A nanobody against a Nitrospina ABM domain protein

A tryptophan, with its broad aromatic ring, sits in a loop of our target, an ABM domain-containing protein from Nitrospina. The site around it combines a short stretch of helix with neighbouring loop residues.

The target sequence, possibly one domain of the protein: MVTVGMNYKVINGKEETFENAFNNVLKVMAEMDGHTKTALYKDVNDPQQYLIVSDWNSEEAYNAFLNSDKFAGVVNWGKENILAGRPSHTVYRQ

The starting nanobody: QVQLVESGGGLVQAGGSLRLSCAASGSGFSSLAVGWYRQAPGKQRDFLAVILPGGGIGYADSVKGRFTISRDNAKNTAYLQMNSLKVEDTAVYYCAAGRAMSFYIDYWGQGTQVTVSS

Predicted complex (target, then binder):
Amino acid sequence: MVTVGMNYKVINGKEETFENAFNNVLKVMAEMDGHTKTALYKDVNDPQQYLIVSDWNSEEAYNAFLNSDKFAGVVNWGKENILAGRPSHTVYRQ
Amino acid sequence: QVQLVESGGGLVQAGGSLRLSCAASGSGFSSLAVGWYRQAPGKQRDFLAVILPGGGIGYADSVKGRFTISRDNAKNTAYLQMNSLKVEDTAVYYCAAGRAMSFYIDYWGQGTQVTVSS
Repeated sequence: MVTVGMNYKVINGKEETFENAFNNVLKVMAEMDGHTKTALYKDVNDPQQYLIVSDWNSEEAYNAFLNSDKFAGVVNWGKENILAGRPSHTVYRQ
Repeated sequence: QVQLVESGGGLVQAGGSLRLSCAASGSGFSSLAVGWYRQAPGKQRDFLAVILPGGGIGYADSVKGRFTISRDNAKNTAYLQMNSLKVEDTAVYYCAAGRAMSFYIDYWGQGTQVTVSS
């Protein structure tokens, strides 16, 4: 069991764009073997701050997702700059 | 830190082919997604293709079937094979890299010019 947390700071006014992009990634995750659950959280005191928490049966399953053609099809952010900086992440293993 | 340098651009006749290279220096190339973008004069920078560390590939519809992305992690290099080139493909081509799940491009190359003549 692994849990991945990813923190994002979104540029003011790009919140809906980010949320829509996440929904596309979530659709891909839902089709992946070993995916358990993924949720997007928004900081109630900072509407530009988001946390994605993603649960997987194994680190191998998570890495398989990161290398899939389906994920490659949604990873392109190049048409707009929507993040205020480089995201950070943590992997928790059980 | 990664630095990206594109090469292989130039002048080519319509219908021709070119192979672009994106050489990475520094450490960590094998763990990065690598993409190709282009920008024609007066236009926004357009996504073309991406290749993930484990080999997953995505293409923009405008280039699917004509362009092929690949990578050689032993050489820290990614490639864009461009076939059946059209005048509309004239642009500056950029290599880009970042962690796939970050939705953020960490590194950009300086670009290489491709000019397709009729």

Every structure here is computed, and every change in binding is a model's estimate, not a measurement. Residues are numbered sequentially along each chain. All mutations are in the nanobody, and each mutant is built on and compared with the current lead, initially the starting design.

1. What does I57→N do in CDR2, where the isoleucine's backbone forms a hydrogen bond with target D69? Prediction: the mutant ranks about level with the current lead, which stays. N57 keeps the bond, probably because any similar backbone can supply it. Elsewhere, the binder's F103 picks up target F18.

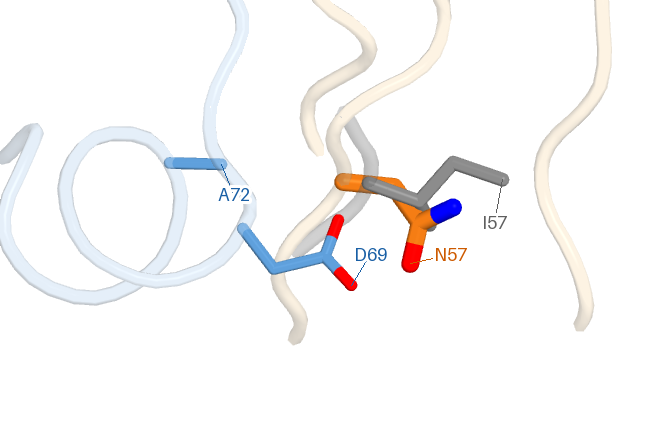
I57→N near target D69 and A72, with the old side chain gray, the new one orange and target residues blue. Each close-up shows one of several predicted models, with close polar atoms joined by dashes; some don't hold up in repeat predictions, and the text doesn't count them.

2. The binder's D106, in CDR3, lies against target R86 and forms a salt bridge with it. What follows from D106→N? Prediction: it ranks worse and is dropped. The model cannot place this mutant with confidence. Asparagine keeps roughly the same shape but has no charge, so the attraction to arginine is the likely loss.

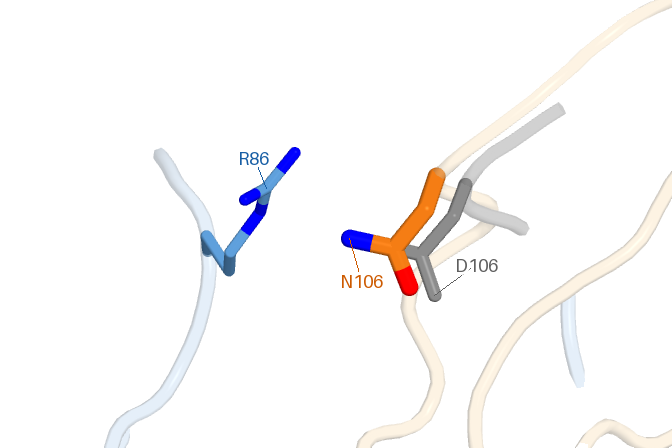
D106→N beside target R86.

3. How does I57→T fare, at the position whose backbone bonds to target D69? Prediction: there is no real change, and the current lead stands. T57 makes the same hydrogen bond. With isoleucine, asparagine and threonine all comparable, the side chain seems to matter little here.

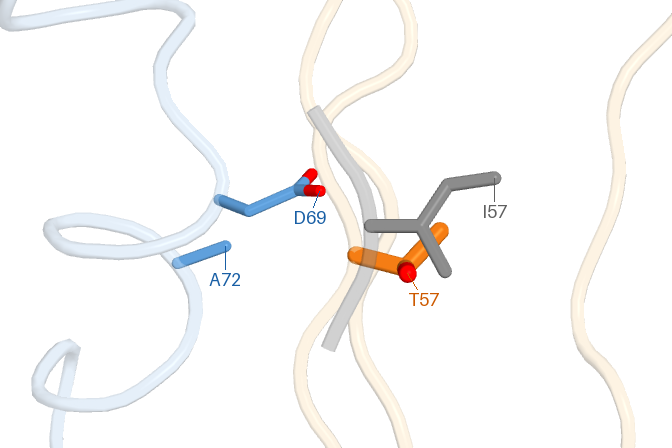
I57→T with target D69 and A72.

4. G55, in CDR2, only grazes target D69. What happens with G55→N? Prediction: the two designs come out about even, so the glycine stays. N55 brushes target N67 and D69, and the binder's framework residue Y37 gains a hydrogen bond to the backbone of target W77. Position 55 apparently has room for a side chain but little for it to grip.

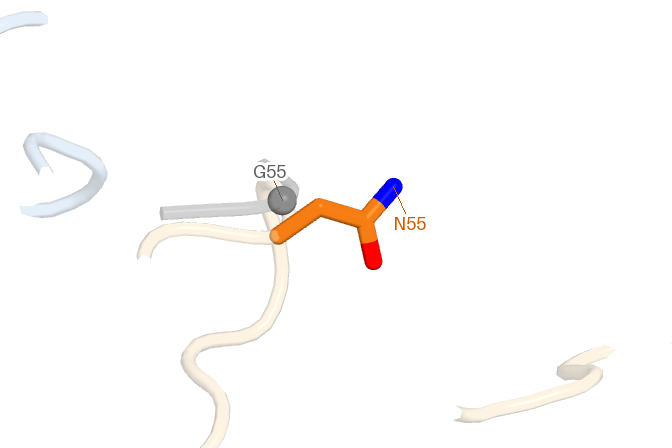
G55→N, with no target residue near enough to draw.

5. Next door, G56 shares a backbone-to-backbone hydrogen bond with target N67. What is the effect of G56→Y? Prediction: the mutant comes out behind and is set aside. No reliable binding arrangement emerges. A bond between backbones requires a close approach, which a tyrosine ring may obstruct.

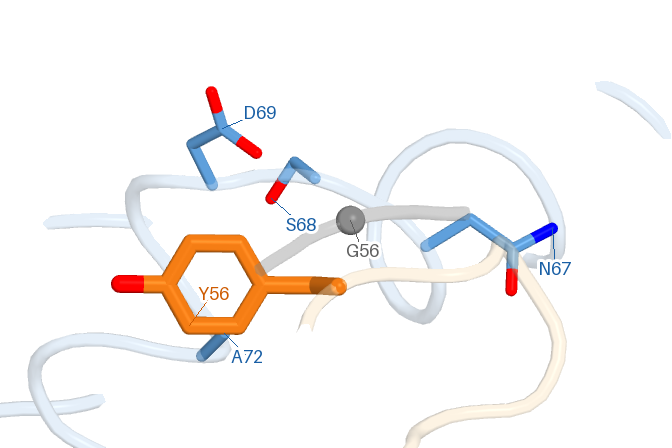
G56→Y among target N67, S68, D69 and A72.

6. A33, in CDR1, has no consistent contact with the target. What should we expect from A33→W? Prediction: it ranks better and becomes the current lead. W33 has no consistent contact either, but the interface shifts. The binder's F47 meets target W77, and its R99 approaches the like-charged target R86. The binder's M101 gains target Y62 while losing target M29 and a hydrogen bond to target Y8, and the binder's A100 leaves target F71. The benefit looks indirect, perhaps from the large ring repositioning nearby loops.

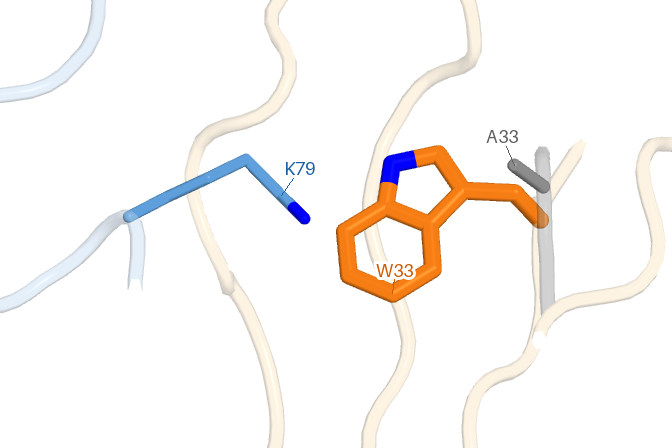
A33→W with target K79.

7. L52, in CDR2, rests against N67 and A72 of the target's helix. How does L52→R compare? Prediction: it falls far behind, and leucine is retained. The model finds no trustworthy placement for the mutant. A long, charged side chain is probably a poor substitute for a compact hydrophobic one against this helix.

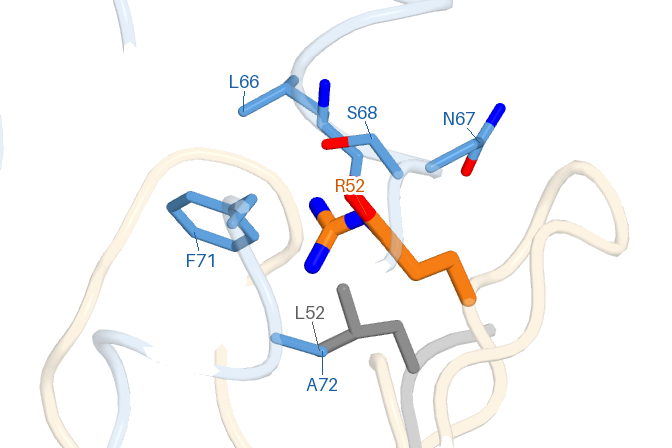
L52→R with target L66, N67, S68, F71 and A72.

8. What about G56→A, which adds a methyl group where glycine bonds to the backbone of target N67? Prediction: this mutant ranks worse and is not kept. A56 touches target S68 and D69, but the hydrogen bond is gone. Since both a small and a large side chain do worse, the loop likely needs glycine's close approach or its unusual backbone freedom.

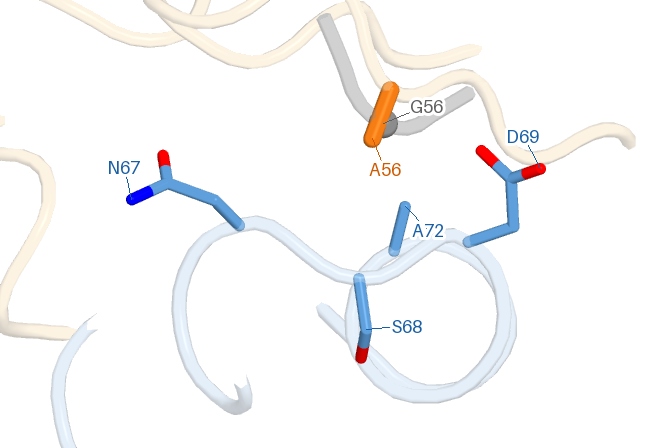
G56→A alongside target N67, S68, D69 and A72.

9. G54, also in CDR2, makes its own backbone hydrogen bond to target N67. Where does G54→Y land? Prediction: far behind the current lead, which is unchanged. The complex is too uncertain to read contacts from. Adding a side chain may distort the turn that presents this backbone to the target.

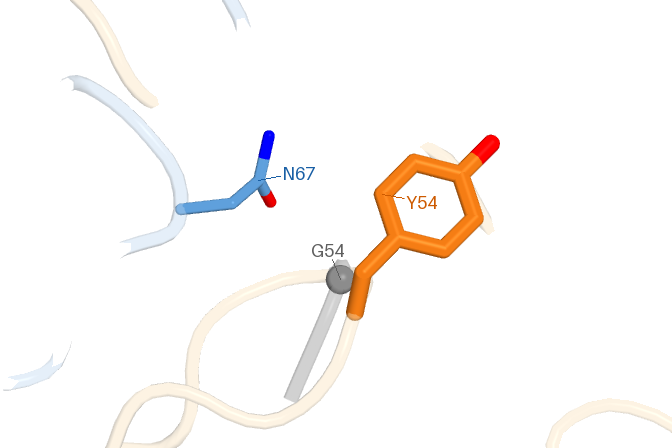
G54→Y next to target N67.

10. In CDR3, M101 now nestles among target Y62, L66 and H89. What comes of M101→F? Prediction: the ranking hardly moves, and methionine stays. F101 keeps target L66 and H89 and trades target Y62 for M6. This largely hydrophobic patch seems to accept either a flexible chain or a ring.

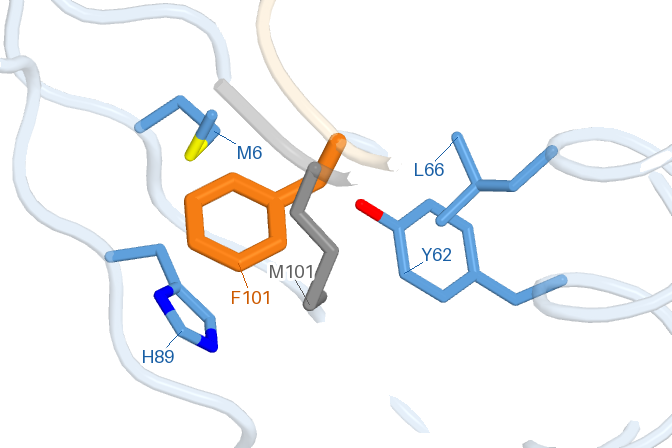
M101→F amid target M6, Y62, L66 and H89.

11. How does L52→K play out, replacing the leucine that leans on target N67 and A72? Prediction: it ranks far worse and is discarded. As with arginine, the model settles on no dependable complex. The shared result suggests that a long, positively charged side chain is unwelcome here, perhaps because burying charge is costly.

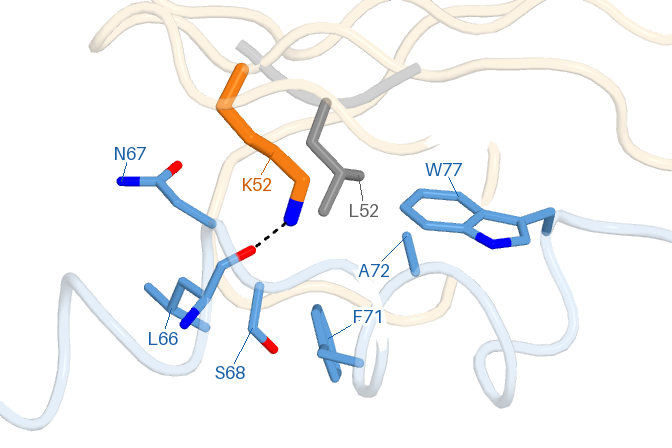
L52→K with target L66, N67, S68, F71, A72 and W77.

12. L32, in CDR1, makes no lasting contact with the target. What does L32→Y bring? Prediction: essentially a tie, so the current lead remains. Y32 also stays clear of the target, which probably explains the indifference.

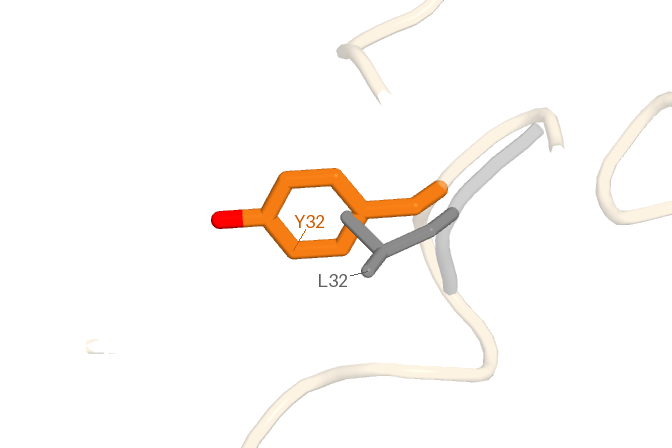
L32→Y, with no target residue within drawing range.

13. I105, in CDR3, likewise has no regular contact with the target. What happens when I105→L swaps it for its isomer? Prediction: the mutant comes out far behind and is dropped. It cannot be positioned confidently, and the contacts offer no explanation. One possibility is that isoleucine's branching helps shape the loop for its binder neighbours, Y104 and D106, which both engage target R86.

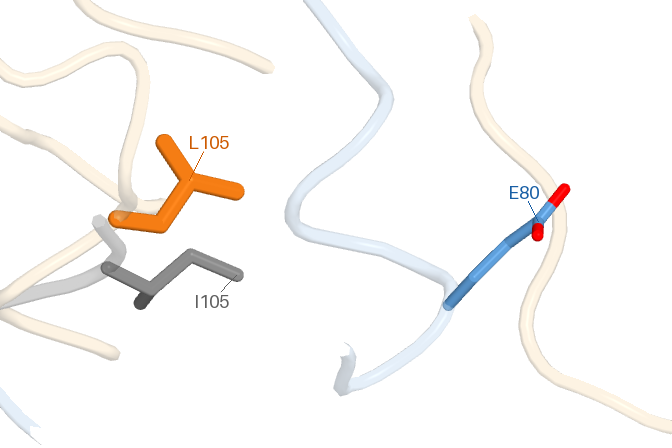
I105→L with target E80.

14. F103, in CDR3, currently lays its ring against target Y8 and V75. What is the result of F103→G? Prediction: it ranks far better and takes over as the current lead, with W33 carried along. G103 forms a backbone-to-backbone hydrogen bond with target G78. The binder's A100 now reaches target P87, and its M101 gains target F71 while leaving target Y62 and H89. Removing the ring probably lets the two backbones meet and CDR3 settle differently.

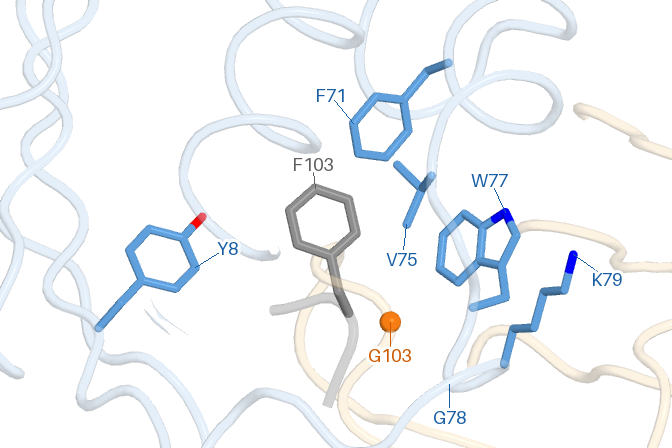
F103→G with target Y8, F71, V75, W77, G78 and K79.

15. In this new setting, L52 touches target W77 as well as N67 and A72. How does L52→R do here? Prediction: once more it ranks far worse, and leucine stays. This time contacts can be read: R52 hydrogen-bonds to the backbone of target L66 and lies against target L66, F71 and W77, giving up N67 and A72. The binder's S102 also meets target Y8. The new bond apparently cannot pay for putting a charge among hydrophobic residues.

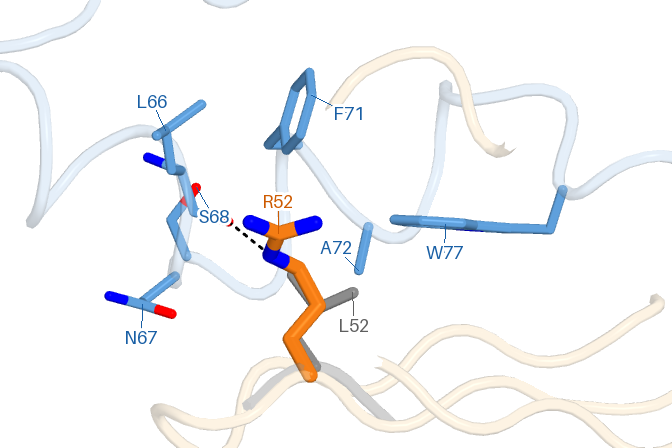
L52→R on the G103 design, with target L66, N67, S68, F71, A72 and W77.

16. What does G54→N do, where the glycine's backbone bonds to target N67? Prediction: the mutant comes out behind and is not adopted. N54 touches target N67 but loses the hydrogen bond. Together with the tyrosine result, this suggests that the turn relies on glycine to hold its bonding geometry.

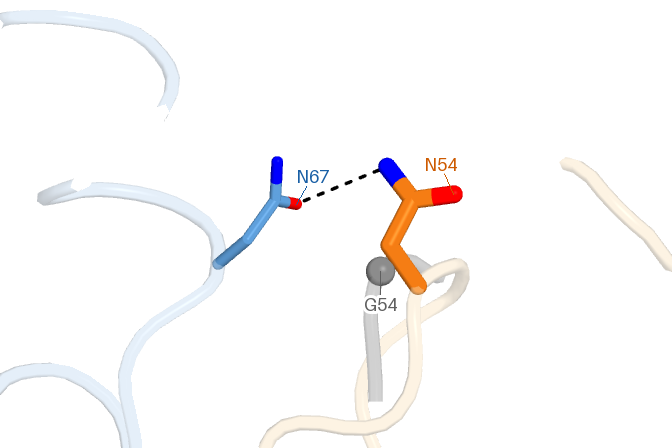
G54→N beside target N67.

The best design overall carries A33→W and F103→G. It ranks far better than the start, and its predicted interface is moderately confident.

Its sequence: QVQLVESGGGLVQAGGSLRLSCAASGSGFSSLWVGWYRQAPGKQRDFLAVILPGGGIGYADSVKGRFTISRDNAKNTAYLQMNSLKVEDTAVYYCAAGRAMSGYIDYWGQGTQVTVSS

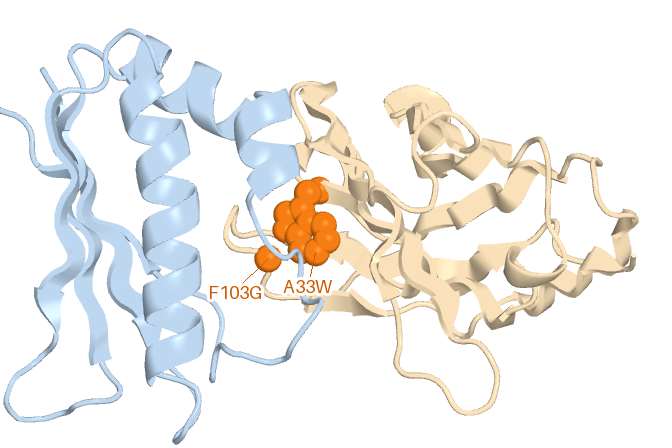
The final complex, with the target pale blue, the binder pale orange and side chains that differ from the start as orange spheres.

So what does this target want from a binder? The predictions favor hydrophobic and aromatic side chains around target W77, supplied in the final design by the binder's W33, Y37, F47, V50 and L52. Along the target's helix, they favor leucine at binder position 52 and glycines at 54 and 56, whose backbones bond to target N67. The backbone at binder position 57 bonds to target D69 with any of the side chains tried.

In CDR3, the predictions favor a sizeable hydrophobic residue at 101 against target L66, and glycine at 103 to meet the backbone of target G78. The binder's Y104 covers target L83, G85, R86 and P87, though it was never varied, and D106 supplies the negative charge for target R86. The changes predicted to weaken binding, and so to avoid, are a positive charge at 52, side chains at 54 or 56, a return to phenylalanine at 103, leucine for isoleucine at 105 and loss of the charge at 106.